Biochemist: An arginine juts from a helix in the middle of this site, on a putative transcriptional regulator of the myo-inositol catabolic operon from Sinorhizobium.

The target reads: MKTSEVTKPPTDVMELKGMFASRSLRLPKQLEQVARLALARPDVIAFGSARSIAAVCSVSPTSVTRLATALGFDSFQDFKLFFQQHLRRTANSETGGCF

The starting nanobody, numbered sequentially along its chain, reads: EVQLVESGGGVVQPGGSLRLSCAASGFTSYVIRMYWYRQAAGIERELIASIFLAGVLKYVDSVKGRFTISRDNSENTMYLQMNSLRAEDTGLYYCARQDFDLDDDDDDDFASPKYWGQGTLVTVSS

Predicted complex (target, then binder):
Amino acid sequence: MKTSEVTKPPTDVMELKGMFASRSLRLPKQLEQVARLALARPDVIAFGSARSIAAVCSVSPTSVTRLATALGFDSFQDFKLFFQQHLRRTANSETGGCF
Amino acid sequence: EVQLVESGGGVVQPGGSLRLSCAASGFTSYVIRMYWYRQAAGIERELIASIFLAGVLKYVDSVKGRFTISRDNSENTMYLQMNSLRAEDTGLYYCARQDFDLDDDDDDDFASPKYWGQGTLVTVSS
Repeated sequence: MKTSEVTKPPTDVMELKGMFASRSLRLPKQLEQVARLALARPDVIAFGSARSIAAVCSVSPTSVTRLATALGFDSFQDFKLFFQQHLRRTANSETGGCF
Repeated sequence: EVQLVESGGGVVQPGGSLRLSCAASGFTSYVIRMYWYRQAAGIERELIASIFLAGVLKYVDSVKGRFTISRDNSENTMYLQMNSLRAEDTGLYYCARQDFDLDDDDDDDFASPKYWGQGTLVTVSS
């Protein structure tokens, strides 16, 4: 049993980055490509389809859905919602911090 | 040839404990999620616990705090520690898994686990 085991799904992008940075999480290459896209372009995940996201990464659509599963999401829609919520928080922080 | 084999089922009194094991063999694909399901007589199979590749754990409310899912580092064996057992926990317990395989053509992999064991019977009776 690992001492750094994650017991809950990630709640924000910083937790997600921590999961990818973990030495105990080893992703197959196709899934790693999707993960890199998700961190660099959360908007592409948030508003894409499994097929459109896969095309951007040159991977299979299955690679996109398997990444979502690997990270603890129950559905592809929940995976998209996570990124949609991140974008809303980022937009609200920018507008809410306007002086 | 891929196999999932459950063991550890048996008869136990209410309040007792059992530890189920699920041994996987023959897999060359990457495990993405592992599951425990149970099925009581006359009821559809129910997902009760899972462990995801990233280490996320999920439980149905009726078993939270009583059951613990875990796995070894090789991810070839999964466990379910069941404590404070109740009569309603009686049923056939299945392990299952979803893998990533480059040969897989299925675009929707959230419906049902791809691989299933045969089940191990747990009976909780006084």

How do they meet?

Structural biologist: That arginine is the target's Arg66, contacted by the binder's CDR1 and CDR3, while CDR2 covers the helix end around target Gly72. All structures and outcomes here come from computation, not experiment.

Biochemist: What does tyrosine in place of Asp109 do in CDR3?

Structural biologist: It ranks far worse than the start. The aspartate hydrogen-bonds to target Thr65, but the candidate has no reliable pose, so the cause is uncertain.

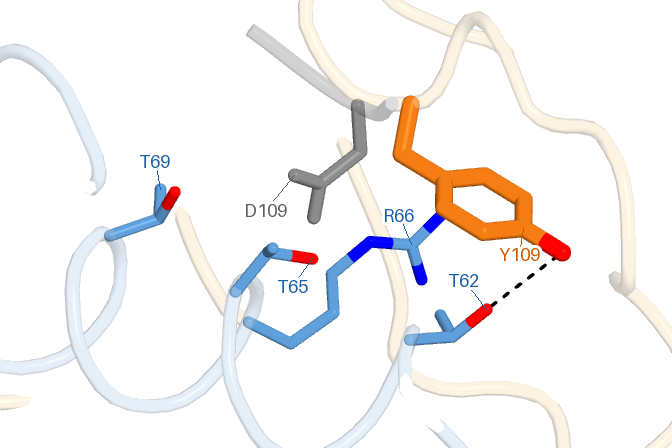
Tyrosine (orange) in place of binder Asp109 (gray), with target Thr65 and Arg66 in blue. Only one of the repeated predictions is pictured each time, with dashes for its possible hydrogen bonds; the text follows the consensus of the predictions, so the two can differ.

Biochemist: And tyrosine in place of Phe52, in CDR2?

Structural biologist: That comes out ahead in the prediction and becomes the incumbent, the design that edits build on. Either ring rests on target Thr69 and Gly72. Binder Phe110 gains contact with target Ala68, but no hydroxyl bond explains the improvement.

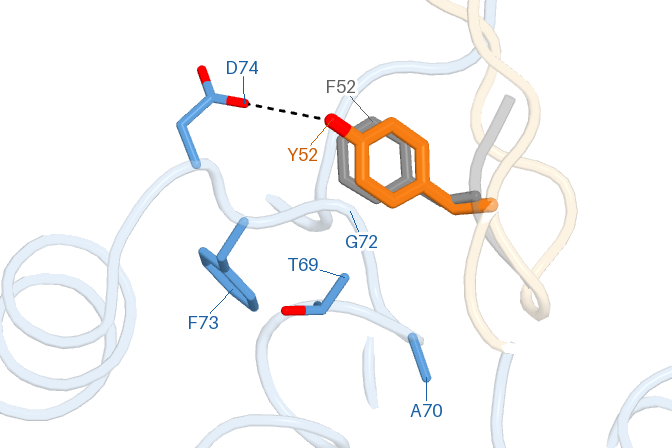
Tyrosine in place of Phe52, beside target Thr69 and Gly72.

Biochemist: Histidine in place of Tyr52, with glutamine in place of Asp109?

Structural biologist: The pair underperforms badly in silico. In the incumbent, Tyr52 covers target Thr69 and Gly72, and Asp109 only grazes target Arg66. The candidate cannot be placed confidently, and neither edit can be singled out.

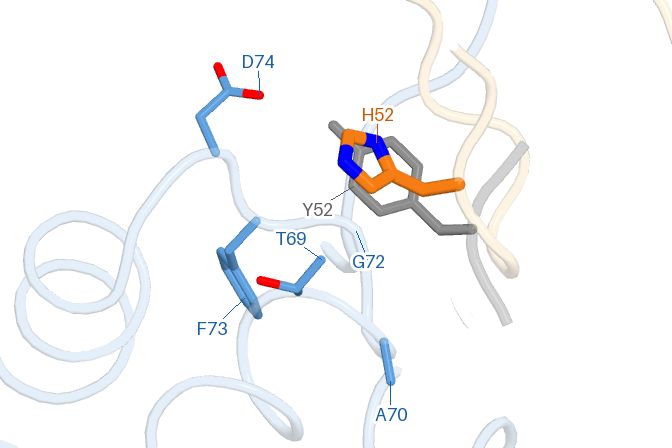
Histidine in place of Tyr52, near target Thr69 and Gly72.

Biochemist: What about arginine in place of Lys58, in CDR2?

Structural biologist: The modelled interaction gets weaker. Arginine keeps the salt bridge to target Asp74 but loses lysine's hydrogen bond to the Gly72 backbone, and some packing on target Arg66 and Thr62 goes too. Geometry seems to matter alongside charge.

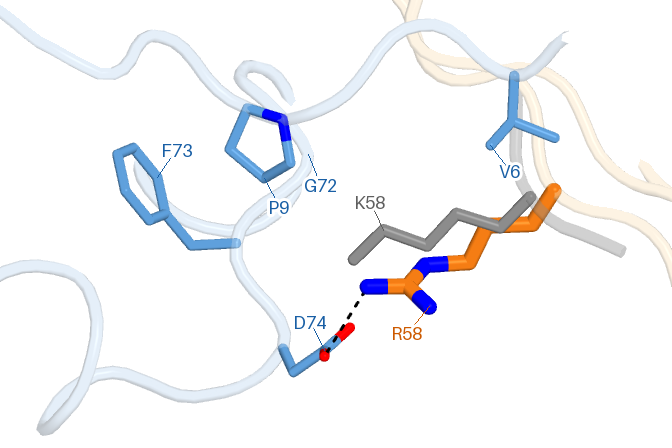
Arginine in place of Lys58, with target Gly72 and Asp74.

Biochemist: How does tyrosine in place of Asp109 fare with Tyr52 present?

Structural biologist: It comes out far behind in the prediction, without a dependable pose. The aspartate's faint contact with target Arg66 doesn't explain such a drop.

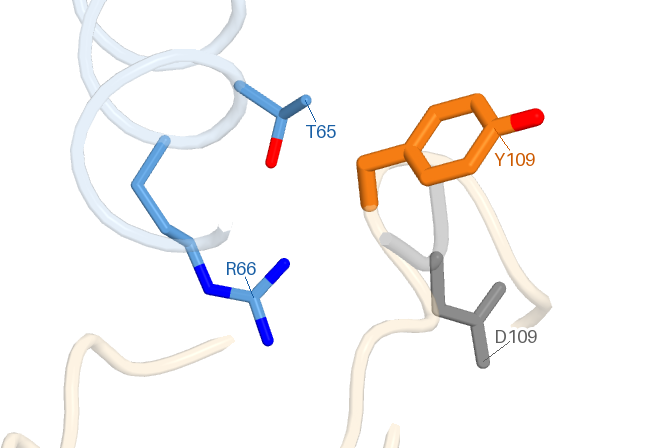
Tyrosine in place of Asp109, near target Thr65 and Arg66.

Biochemist: Glutamate in place of Leu102, in CDR3?

Structural biologist: This outperforms the incumbent in silico and is carried forward with Tyr52. Both side chains merely brush target Gln30, so the contacts offer no reason. Perhaps a charged group suits a position so little buried by the target.

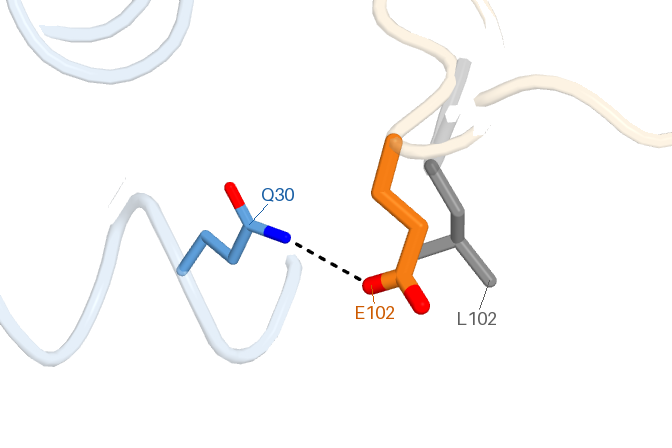
Glutamate in place of Leu102, beside target Gln30.

Biochemist: Histidine in place of Arg33 in CDR1, plus tyrosine in place of Asp106 in CDR3?

Structural biologist: Together they rank far worse. Histidine still meets target Thr69, but position 106 loses its backbone hydrogen bond to target Thr62. Backbone bonds from binder Leu57 to target Val6 and binder Asp99 to target Arg66 also vanish, suggesting a wider disturbance.

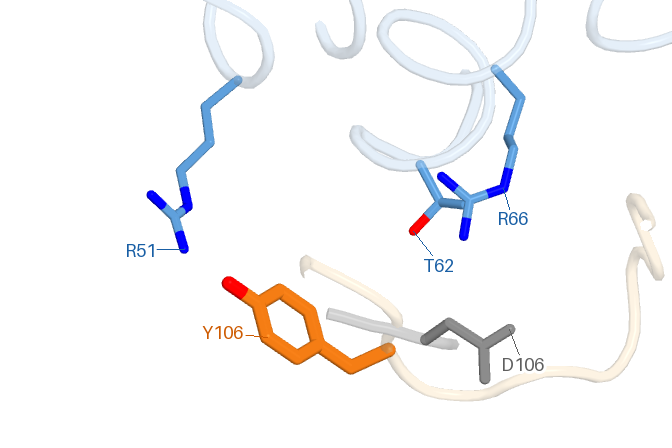
Tyrosine in place of Asp106, with target Arg51 and Thr62.

Biochemist: And tyrosine in place of Asp109, now alongside Glu102?

Structural biologist: It ranks worse. Where aspartate skimmed target Arg66, tyrosine lies against Thr65, Ser75 and Phe76. However, binder Phe110 loses its hold on target Thr65, Ala68 and Phe76, so the neighboring rings may compete for one surface.

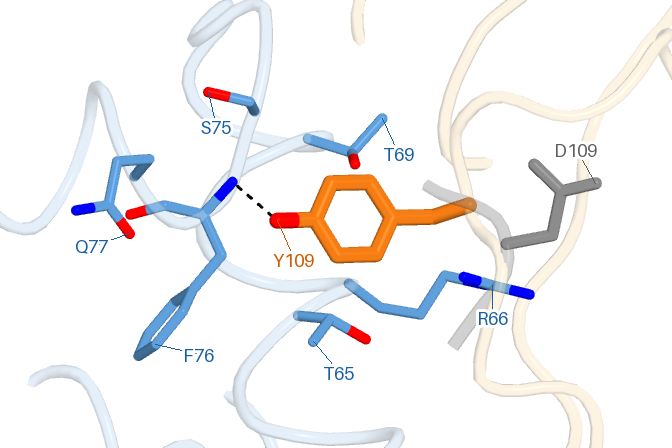
Tyrosine in place of Asp109, with target Thr65, Ser75 and Phe76.

Biochemist: Arginine in place of Ile32 in CDR1, with valine in place of Leu57 in CDR2?

Structural biologist: That falls far behind in the prediction, with no trustworthy pose. Ile32 normally sits against target Arg66, Thr69 and Ala70, while Leu57 pairs backbones with target Val6. Arginine beside Arg66 could be repelled, though the edits aren't separated.

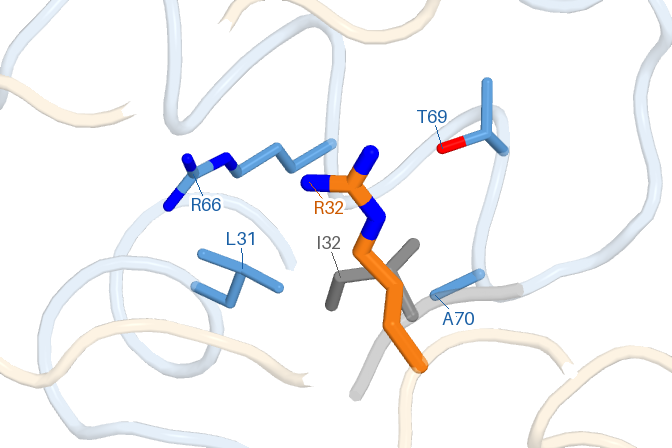
Arginine in place of Ile32, near target Arg66, Thr69 and Ala70.

Biochemist: Isoleucine in place of Val56 in CDR2, and valine in place of Phe110 in CDR3?

Structural biologist: The ranking is about level, so the incumbent stays. Isoleucine trades target Val6 and Gly72 for Thr7. Valine gives up the ring's broad contact with the target patch from Thr65 to Phe76, while binder Asp109 gains hydrogen bonds to the backbones of target Phe76 and Gln77, possibly compensating.

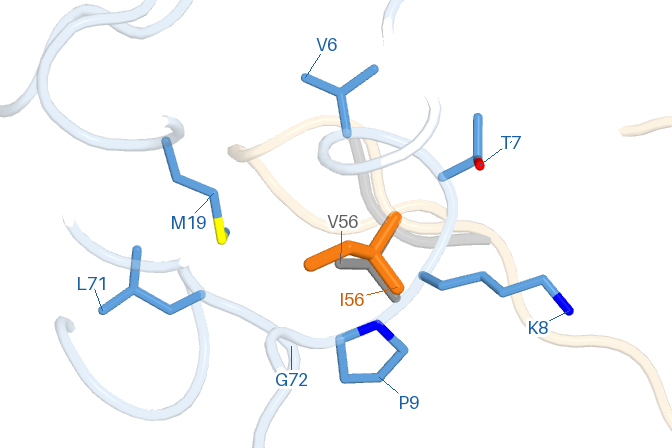
Isoleucine in place of Val56, beside target Thr7, Lys8 and Pro9.

Biochemist: What does tryptophan in place of Gln98 do?

Structural biologist: It ranks far worse. This CDR3 glutamine leans on target Arg66, where an indole may be too bulky, but there is no convincing pose to confirm that.

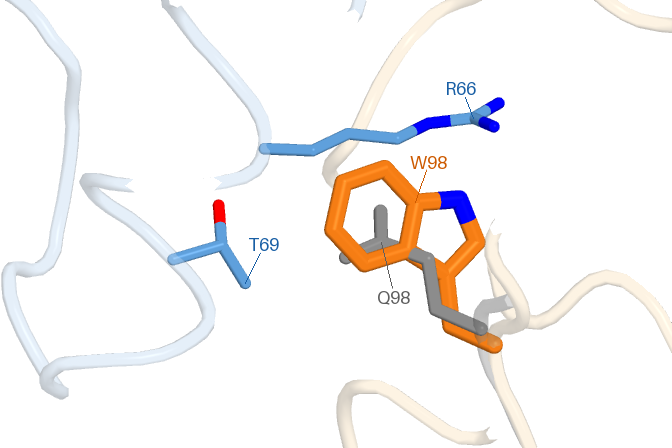
Tryptophan in place of Gln98, near target Arg66 and Thr69.

Biochemist: Leucine in place of both Ile32 and Asp109?

Structural biologist: The modelled interaction gets much weaker. Leu32 retains target Arg66 but loses Thr69 and Ala70. Leu109 settles against target Thr65 and Arg66, yet binder Gln98 and Asp99 lose their contacts with that arginine. Isoleucine's shape may matter, though either edit could be responsible.

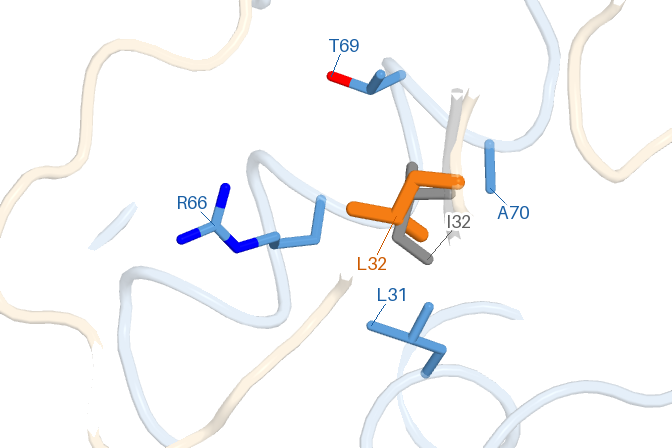
Leucine in place of Ile32, with target Arg66, Thr69 and Ala70.

Biochemist: Tyrosine in place of Gly55, in CDR2?

Structural biologist: It underperforms heavily in silico, and its placement is uncertain. Glycine hydrogen-bonds backbone to backbone with target Val6, an arrangement that may need its flexibility or small size.

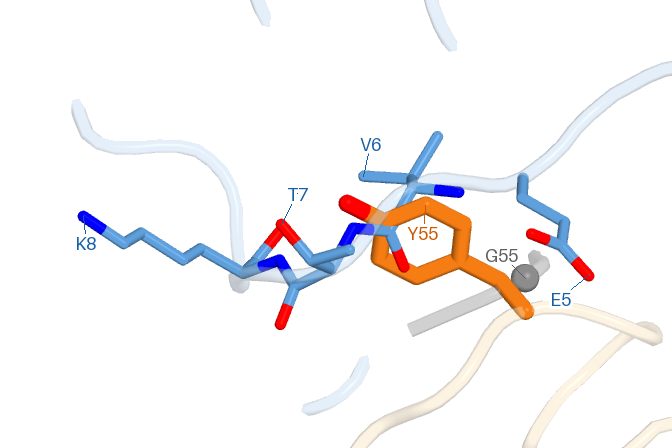
Tyrosine in place of Gly55, laid onto the incumbent's pose near target Val6 and Thr7.

Biochemist: Glutamine in place of Tyr52, with aspartate in place of Gln98?

Structural biologist: This candidate ranks far worse. Gln52 keeps target Gly72 but loses Thr69, and Asp98 makes no lasting contact, despite a charge that might suit target Arg66. CDR1 also loses some packing on that helix, so the original residues may support their neighbors.

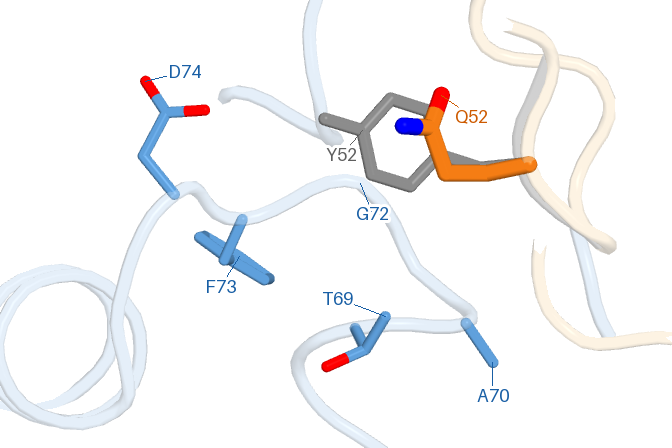
Glutamine in place of Tyr52, beside target Thr69 and Gly72.

Biochemist: And glutamine in place of Ile32?

Structural biologist: It lands far behind in the prediction, with no reliable pose. As a lone edit, it suggests that target Arg66, Thr69 and Ala70 favor isoleucine's compact, nonpolar shape, consistent with the arginine and leucine candidates.

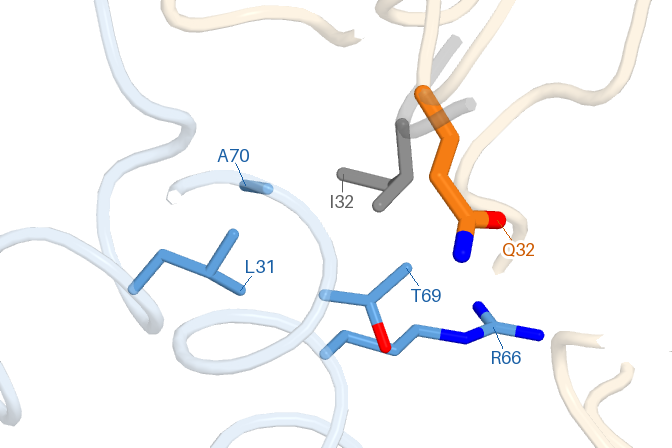
Glutamine in place of Ile32, near target Arg66, Thr69 and Ala70.

Biochemist: Tyrosine in place of Asp109, with isoleucine in place of Phe110?

Structural biologist: The modelled interaction gets stronger, and both edits join the incumbent. Unlike the barely engaged aspartate, Tyr109 covers target Ala68, Thr69, Asp74, Ser75 and Phe76, largely Phe110's former patch, and hydrogen-bonds to the target's Phe73 backbone. Ile110 hardly touches the target, and binder Asp105 gains a salt bridge to target Arg51. Tyrosine alone ranks worse on the same background, so replacing the neighboring ring probably makes room for it.

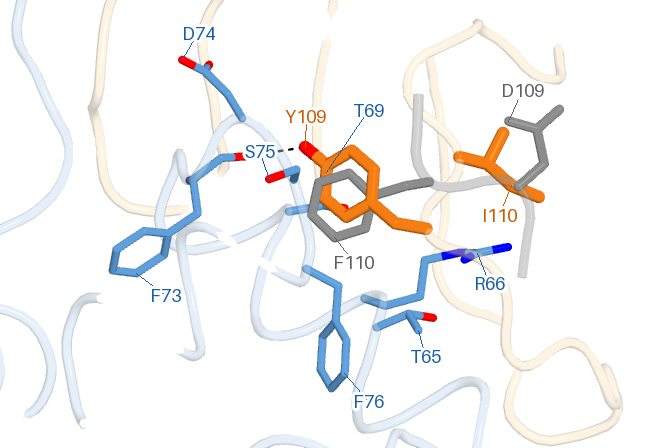
Tyrosine in place of Asp109 and isoleucine in place of Phe110, with target Thr69, Phe73 and Phe76.

Biochemist: Valine in place of Ala54, in CDR2?

Structural biologist: It ranks far worse. The backbone bond to target Ala70 survives, but packing shifts from target Leu25 toward Met19 and Ala70, and binder Asp105 loses its salt bridge. Crowding is plausible, though the contacts hardly explain so large a drop.

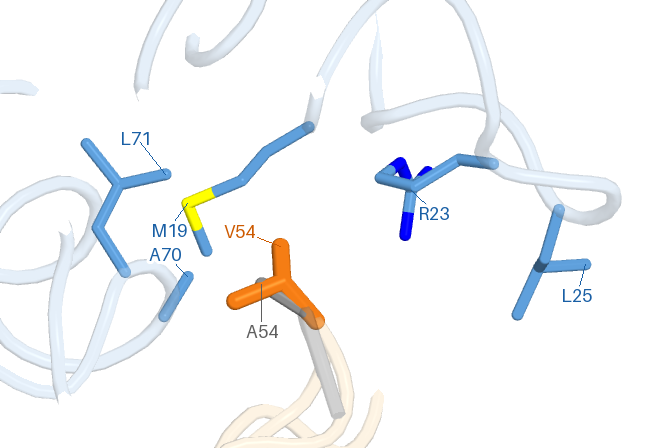
Valine in place of Ala54, among target Met19, Leu25 and Leu71.

Biochemist: Proline in place of Tyr30 in CDR1, with alanine in place of Ile110?

Structural biologist: The pair underperforms in silico. Proline still meets target Pro28 but lacks tyrosine's hydrogen bond to the Arg26 backbone. Ala110 has no steady contact, and CDR3 loses polar links to target Arg51, Thr62 and Arg66. Either edit could contribute.

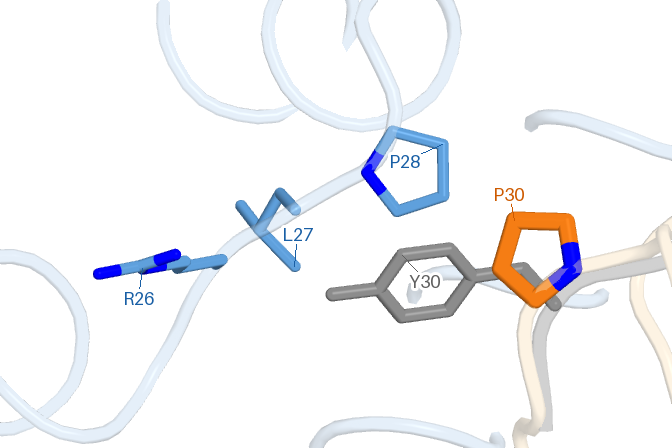
Proline in place of Tyr30, beside target Arg26 and Pro28.

Biochemist: Which design ranks best overall?

Structural biologist: The one carrying Tyr52, Glu102, Tyr109 and Ile110. It ranks far better than the start, and its interface is confidently predicted.

Its sequence is: EVQLVESGGGVVQPGGSLRLSCAASGFTSYVIRMYWYRQAAGIERELIASIYLAGVLKYVDSVKGRFTISRDNSENTMYLQMNSLRAEDTGLYYCARQDFDEDDDDDDYIASPKYWGQGTLVTVSS

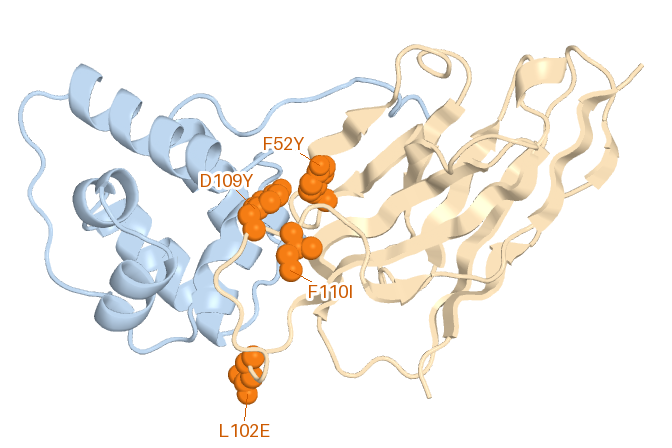
The final complex, with the target pale blue, the binder pale orange and side chains that differ from the start as orange spheres.

Biochemist: So what does this target want from a binder?

Structural biologist: The predictions favor close packing along the target helix bearing Arg66 and Thr69, supplied by the binder's Ile32, Tyr52 and Phe100, although Phe100 is never varied. In CDR2 they favor small residues at 54 and 55, and lysine at 58 facing target Asp74. In CDR3, aspartates pair with target Arg51 and Arg66, and glutamate is preferred to leucine at 102.

The patch around target Phe76 appears to have room for one aromatic ring, best supplied by Tyr109 with isoleucine beside it. The predictions argue against rings at both 109 and 110, extra bulk at 54, 55 or 98, and a polar side chain at 32.